Fitting a nanobody to a YbjN domain-containing protein

The site on this bacterial YbjN domain-containing protein mixes greasy and acidic chemistry. Along one helical face, tryptophan, alanine and valine lie among glutamates and aspartates, with strands and loops close by. A binder has to cover the nonpolar surface without stranding those carboxylates away from water.

Target sequence: MITDFLHKCGDTDKEFVSENEWWVVSGSVKVQIFLTNMEENAELVVAANLFPYPEQNAEVNAYVLKLNGTLKLKGVSFGIRNQHLILSYIRPVQGLDPGELEWIIASIAVIADEYDDFLIEKFKL

Starting nanobody: DVQLVESGGGLVQPGGSLRLSCAASGRTFSDLSFGWFRQAPGKEREFVVAIFAGGYAIDAVSLEGRFTISRDNAKNTVYLQINSLRPEDTAVYYCASNEKLGIINIKRVDYYDYWGQGTLVTVSS

A model of the two together, with the target as the first chain:
């Protein structure tokens, strides 16, 4: 399903890493898509790195935690992974349809694009 | 080809609300994705909100949820509800559409193949 969906996507660069991992790239936005395993209980993970974040900034952390607590991110959450500030969405694979996949990937991409430059500028990162 | 006709623009007071309509024809409405863009005097056209064929919607985070898109497949019409209007919302608002899956590029003007002529919204004190 995910591989077939990505083949149908138009104007984006794609990387088919394995049977359970893909990347979708457009300009500076890189979105990782992967499955946690190949079983029926697998979870879909969609994530994007915003910027390197090797030393945490208390003001940035407080700001993004407040954003996670709003309903504005539609289930997307800020986090820290591999010394990057990231956005991510996780859900069970079971019951996933192409419309939901489309929406999850687009949501990560739109929010990442909106907040990347904003956070850098607001907090002088 | 898809034809898009916007309506509902006009002069409103700050803090007011307005609903724009976009009537679509020429193709099966339920297969289309739609976006609303706006262009203020002297600025480039900017993304406001989009709705996928499956009914999921994405908005520009900077607009703080004041813009809500919806679709009525029975009437072949897409709506943009604008609340808490501010003088900076003054712009020509454009309806746009595409059949393609272009999930990362949904904010880009060149992602959309079909455009309306626009409807002017003026917010004055």
């Amino acid at each position: 399903m995910i591989t077939d969906f990505l083949h149908k996507c138009g104007d984006t660069d794609k990387e088919f890493v394995s049977e359970n991992e893909w990347w979708v790239v457009s300009g500076s936005v890189k979105v990782q898509i992967f499955l946690t395993n190949m079983e029926e209980n697998a979870e879909l993970v969609v994530a994007a790195n915003l910027f390197p974040y090797p030393e945490q900034n208390a003001e940035v952390n407080a700001y993004v935690l407040k954003l996670n607590g709003t309903l504005k991110l539609k289930g997307v959450s800020f986090g820290i992974r591999n010394q990057h500030l990231i956005l991510s969405y996780i859900r069970p694979v079971q019951g996933l349809d192409p419309g939901e996949l489309e929406w999850i990937i687009a949501s990560i991409a739109v929010i990442a694009d909106e907040y990347d430059d904003f956070l850098i500028e607001k907090f002088k990162l | 080809d898809v034809q898009l006709v916007e309506s509902g623009g006009g002069l409103v007071q700050p803090g007011g609300s307005l609903r724009l309509s976009c009537a679509a024809s020429g193709r099966t409405f339920s297969d289309l994705s739609f976006g609303w863009f706006r262009q203020a005097p002297g600025k480039e056209r900017e993304f406001v909100v989009a709705i996928f064929a499956g009914g999921y919607a994405i908005d520009a985070v900077s607009l703080e949820g004041r813009f809500t898109i919806s679709r009525d497949n029975a009437k072949n019409t897409v709506y943009l509800q604008i609340n808490s209007l501010r003088p900076e919302d003054t712009a020509v608002y454009y309806c746009a559409s595409n059949e393609k899956l272009g999930i990362i590029n949904i904010k880009r003007v060149d992602y959309y193949d079909y455009w309306g002529q626009g409807t002017l919204v003026t917010v004055s004190s």

Numbering runs sequentially along each chain and follows no antibody scheme. All structures, and the effects of all mutations, are inferred from computed predictions rather than measured.

The starting nanobody is the first lead. Its CDR2 loop lies across the target's helical face around Trp103, while CDR3 reaches from Phe5 to the strand carrying Val24 and Ser26. Every mutation below is in the binder.

Trial 1 is Y56I+I58T+I106L, and in silico its affinity falls far below that of the current lead. In the lead's CDR2, Tyr56 covers target Gly99, Glu100 and Trp103, and Ile58 covers Trp103, Ala106 and Val110. Binder Ile106, in CDR3, only grazes Val110. The variant cannot be placed reliably on the target. Shrinking both side chains around the tryptophan is a plausible cause, but the three mutations cannot be separated.

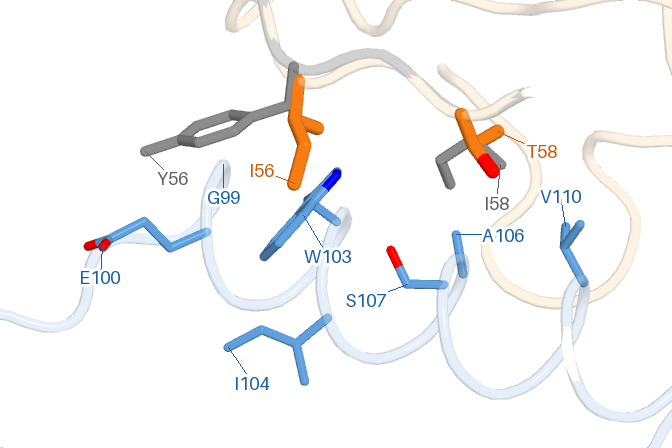
Y56I and I58T near target Trp103, Ala106 and Val110, with the variant laid onto the earlier pose, old side chains in gray, new ones in orange and target residues in blue. The close-ups each come from a single predicted structure, whose polar contacts are dashed; the discussion ignores those that don't recur across predictions.

In trial 2, K107N is predicted to improve binding. The CDR3 lysine rests on target Val110 and forms salt bridges with Asp113 and Glu114. Asparagine keeps the valine contact and hydrogen-bonds to Asp113. A short, neutral amide may suit this spot because it pairs with an acid without having to immobilize a long, flexible chain. The variant becomes the current lead.

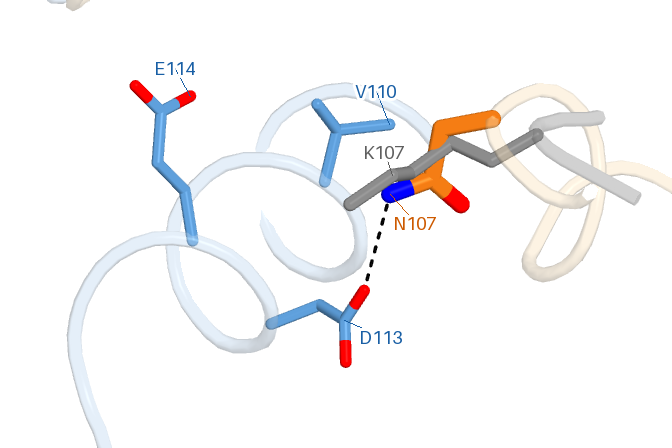
K107N beside target Val110, Asp113 and Glu114.

Trial 3 introduces I103P, and its modelled effect is to improve binding over the current lead. Like the isoleucine, this CDR3 proline sits against target Phe5, Glu102 and Ile105, but it trades Cys9 for Ala106. Nearby, the binder's Gly102 backbone and Asn105 gain hydrogen bonds to target Asp11, although a couple of contacts elsewhere lapse. Proline restricts the backbone and may hold the loop in a shape that fits. I103P is carried forward.

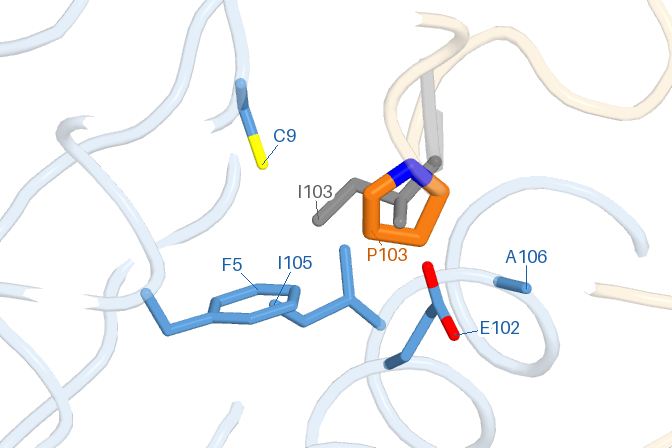
I103P among target Phe5, Cys9, Glu102, Ile105 and Ala106.

Trial 4 is I104L+N105L+Y111L, which undermines the predicted interaction. In CDR3, Ile104 spreads over target Thr12, Val24, Val25, Ser26, Val29 and Val31, whereas Leu104 reaches only Val24 and Ile105. Binder Asn105 hydrogen-bonds to target Asp11 and Ser26, and binder Tyr111 also bonds to Ser26. Leucine can make none of these bonds: at 105 it leans on target Ser26, Val29 and Ala109, and at 111 it has no lasting contact. Lost polar pairing may explain the decline, though no mutation is isolated. The lead is unchanged.

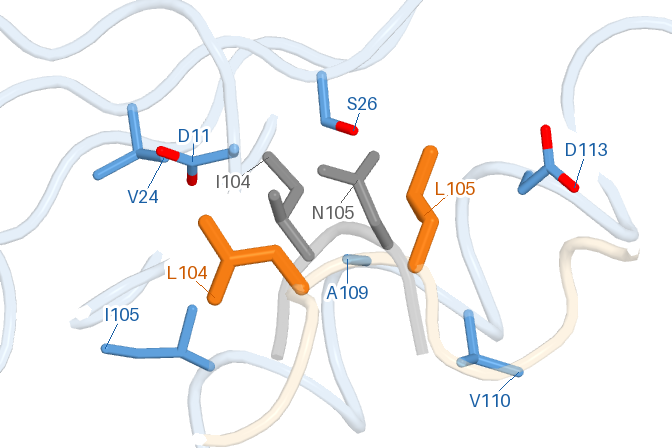
I104L and N105L near target Asp11, Val24, Ser26 and Ala109.

For trial 5, F52K, the computed result is weaker binding. Phe52 in CDR2 lies against target Glu102 and Ala106. Lysine forms a salt bridge with the glutamate but leaves the alanine, and CDR3 loses hydrogen bonds to target Asp11. Nonpolar coverage appears to be worth more here than a charge pair, so phenylalanine stays.

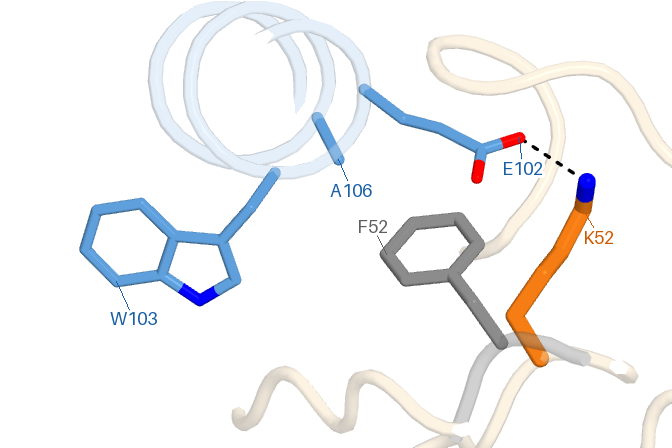
F52K beside target Glu102, Trp103 and Ala106.

Trial 6 is G102N, whose affinity in silico is on par with the current lead. The CDR3 glycine's backbone hydrogen bond to target Asp11 gives way to faint contact with Gly10, Asp11 and Thr12. Binder Leu101 gains target Phe5, Lys8 and Cys9, while binder Ile58 loses Lys74 and Ala106. Gains and losses seem to cancel, and the mutation is not kept.

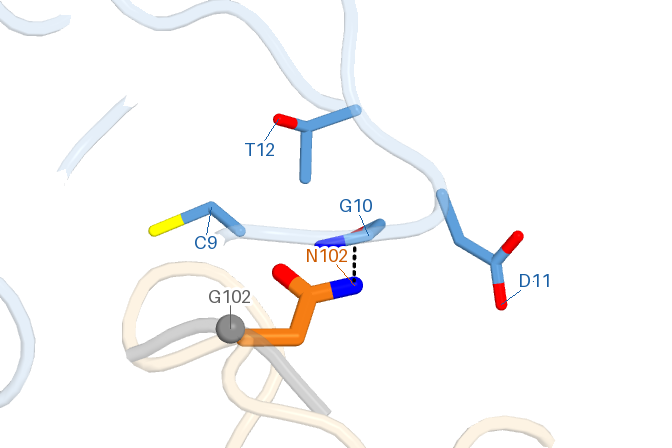
G102N by the target loop from Cys9 to Thr12.

In trial 7, G54S+L101R+I104L is expected to strengthen binding. In CDR2, Gly54 has no regular partner, and serine just brushes target Gly99 and Glu102. In CDR3, Leu101 only skims target Asp11, whereas arginine lies against it and forms a salt bridge, as binder Gly102 and Asn105 give up hydrogen bonds to that acid. Leu104 now keeps the isoleucine's target contacts except Val31, so leucine can fit this patch despite trial 4. No single mutation can be credited, and all three enter the current lead.

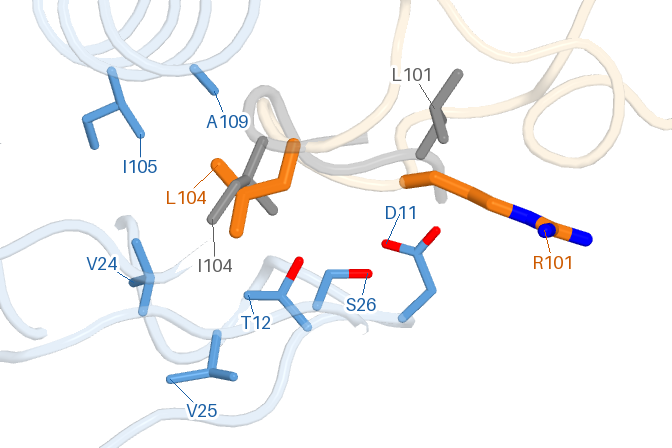
I104L and L101R near target Asp11, Thr12, Val24 and Ser26.

Trial 8 makes F52Y, and its predicted effect is to reduce binding. Tyrosine meets the same target residues as phenylalanine, Glu102 and Ala106, so the local contacts do not explain the drop. Elsewhere, binder Tyr56 loses a hydrogen bond to target Asp97, and binder Leu104 loses Val29. The added hydroxyl may be hard to accommodate. Phe52 is retained.

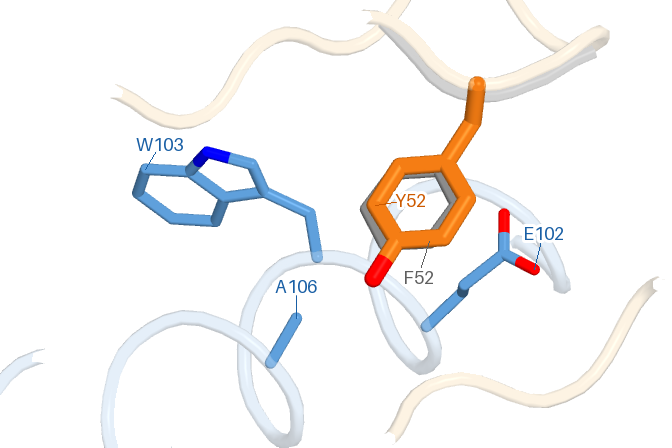
F52Y beside target Glu102, Trp103 and Ala106.

Trial 9 is F52D+Y56M+L104E, which severely undermines the modelled interaction. No dependable pose emerges, so only the old contacts can guide an explanation. Aspartate replaces a ring next to target Glu102, methionine removes the ring on Trp103 and the hydroxyl available to Asp97, and glutamate puts a charge where leucine meets the target's valines. Charge repulsion, lost packing and a buried acid could each contribute. The current lead stands.

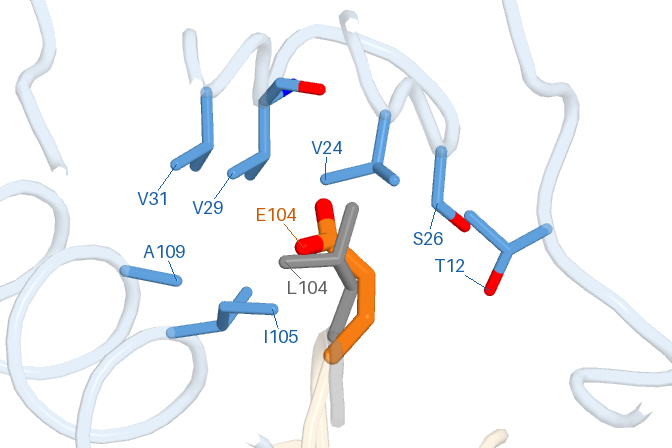
L104E near target Thr12, Val24, Val29 and Val31, with the variant laid onto the earlier pose.

Trial 10 repeats G102N on the newer lead, and computed binding is essentially unaltered. Here the glycine lightly touches target Cys9 and Glu102, while asparagine hydrogen-bonds to Ser26 and the backbone of Gly10 and Asp11. However, binder Arg101 abandons its salt bridge and moves toward target Phe5 and Cys9. The loop again seems to swap one set of contacts for an equivalent one, and glycine remains.

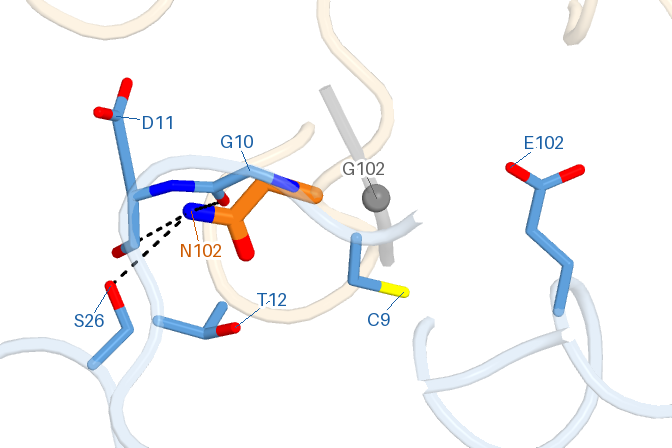
G102N near target Gly10, Asp11 and Ser26.

Trial 11 is I58P+R101Y+Y111F, and in silico its affinity declines steeply from the current lead. Pro58 keeps target Trp103 and Ala106 but loses Val110. Tyr101 exchanges the Asp11 salt bridge for contacts with target Phe5, Lys8, Cys9, Gly10 and Glu102. Binder position 111 goes from no stable contact to grazing Asp11. In CDR2, the bonds from Ala57's backbone to target Trp103 and from Tyr56 to Asp97 both disappear. Proline may distort that loop, but it is not tested alone. The variant is set aside.

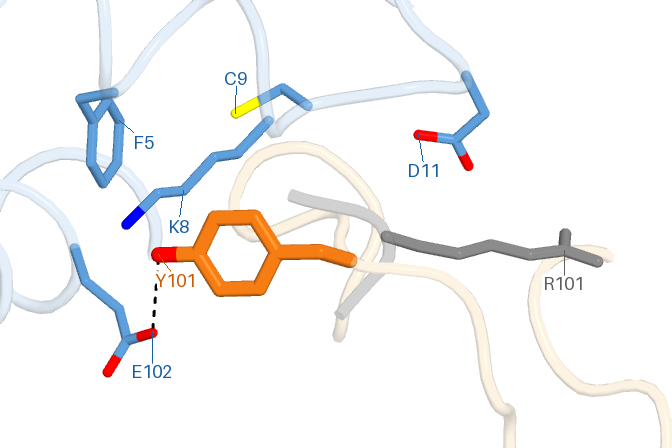
R101Y among target Phe5, Lys8, Cys9, Asp11 and Glu102.

In trial 12, I58V is predicted to have no appreciable effect on binding. The shorter side chain keeps target Val110 and loses Trp103 and Ala106. Those two contacts therefore look dispensable for this position. Valine shares its Val110 contact with isoleucine and, unlike proline, retains a backbone NH. The lead keeps Ile58.

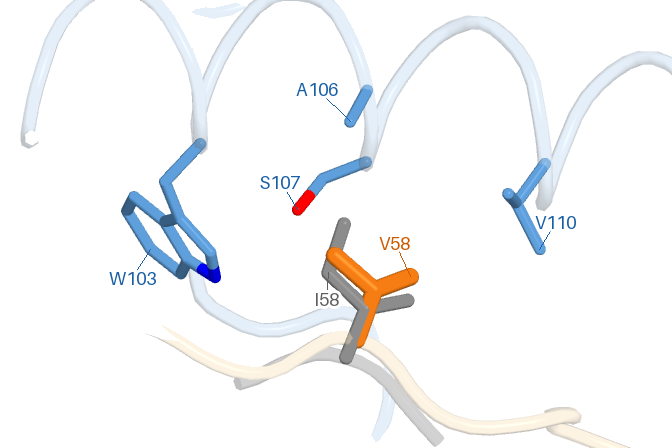
I58V near target Trp103, Ala106 and Val110.

Trial 13 introduces F52H, and its modelled effect is to reduce binding sharply. Histidine holds neither target Glu102 nor Ala106. The nanobody shifts position, and its Tyr56 loses target Asp97, Gly99 and Glu100. Together with the lysine and tyrosine variants, this suggests that position 52 needs a wholly nonpolar side chain and that a ring alone is not enough. Phenylalanine stays.

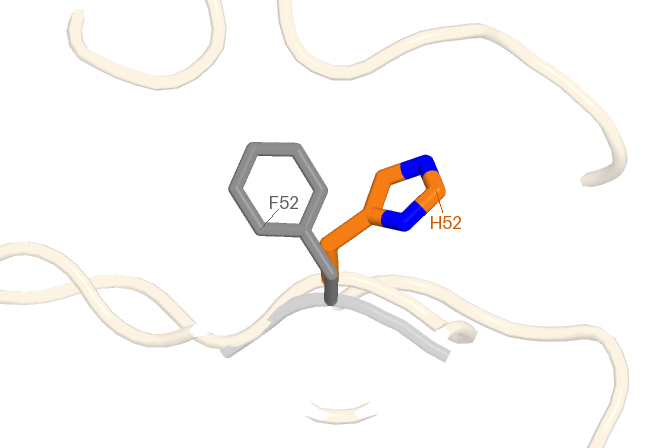
F52H, with the earlier binder laid onto the variant's pose and no target residue close enough to be drawn.

Trial 14 is T28G, which leaves the predicted interaction undisturbed. This CDR1 position has no sustained target contact with either residue, so there is probably little to gain or lose. The mutation is not adopted.

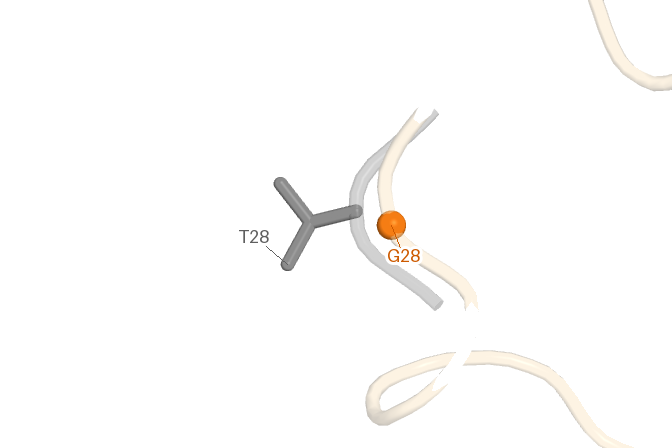
T28G, with no target residue close enough to be drawn.

For trial 15, R101G, computed binding is about the same as the current lead's. Glycine gives up the packing and salt bridge with target Asp11 and only brushes Glu102. That charge pair apparently adds little, which makes it a doubtful explanation for the gain in trial 7. Arginine stays in the lead.

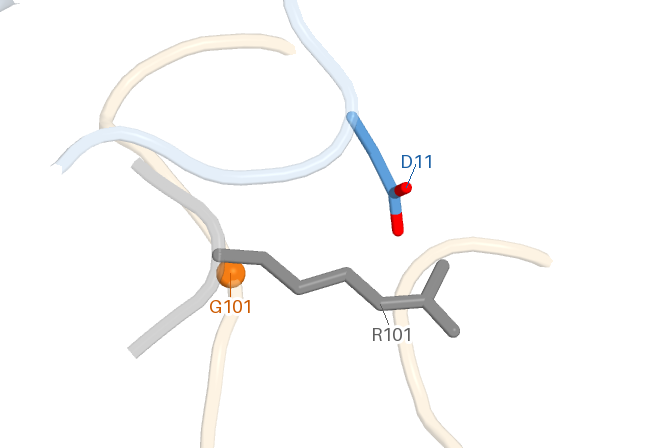
R101G beside target Asp11.

The best design overall comes from trial 7 and carries G54S+L101R+I103P+I104L+K107N. It has a confidently modelled interface and is predicted to bind far better than the starting nanobody.

Final sequence: DVQLVESGGGLVQPGGSLRLSCAASGRTFSDLSFGWFRQAPGKEREFVVAIFASGYAIDAVSLEGRFTISRDNAKNTVYLQINSLRPEDTAVYYCASNEKRGPLNINRVDYYDYWGQGTLVTVSS

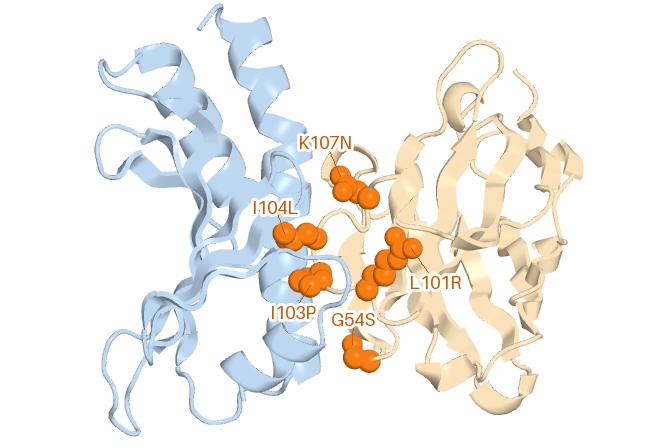
The whole final complex, with the target in pale blue, the binder in pale orange and the side chains that differ from the start as orange spheres.

The predictions favor a binder that covers this target's helical face with nonpolar side chains. The clearest preference is for phenylalanine at binder position 52, against target Glu102 and Ala106. Beside it, the favored designs keep Tyr56 on target Trp103 and Asp97, though that tyrosine is never changed alone, and isoleucine or valine at 58 on Val110. In CDR3, they have proline at 103 against target Phe5 and Ile105, leucine or isoleucine at 104 on the valine-rich strands, and asparagine at 107 bonding to Asp113. Asn105, paired with target Ser26, also persists. Binder positions 28, 101 and 102 tolerate the single changes tried.

The predictions argue against polar or charged replacements at binder position 52. Less certainly, since the evidence comes from combined mutations, they disfavor an acid at 104, proline or threonine at 58, and leucine at 105. Above all, this site's acids are a poor reason to add positive charge: the salt bridges tested alone prove either dispensable or less favorable in the models than a well-fitted neutral side chain.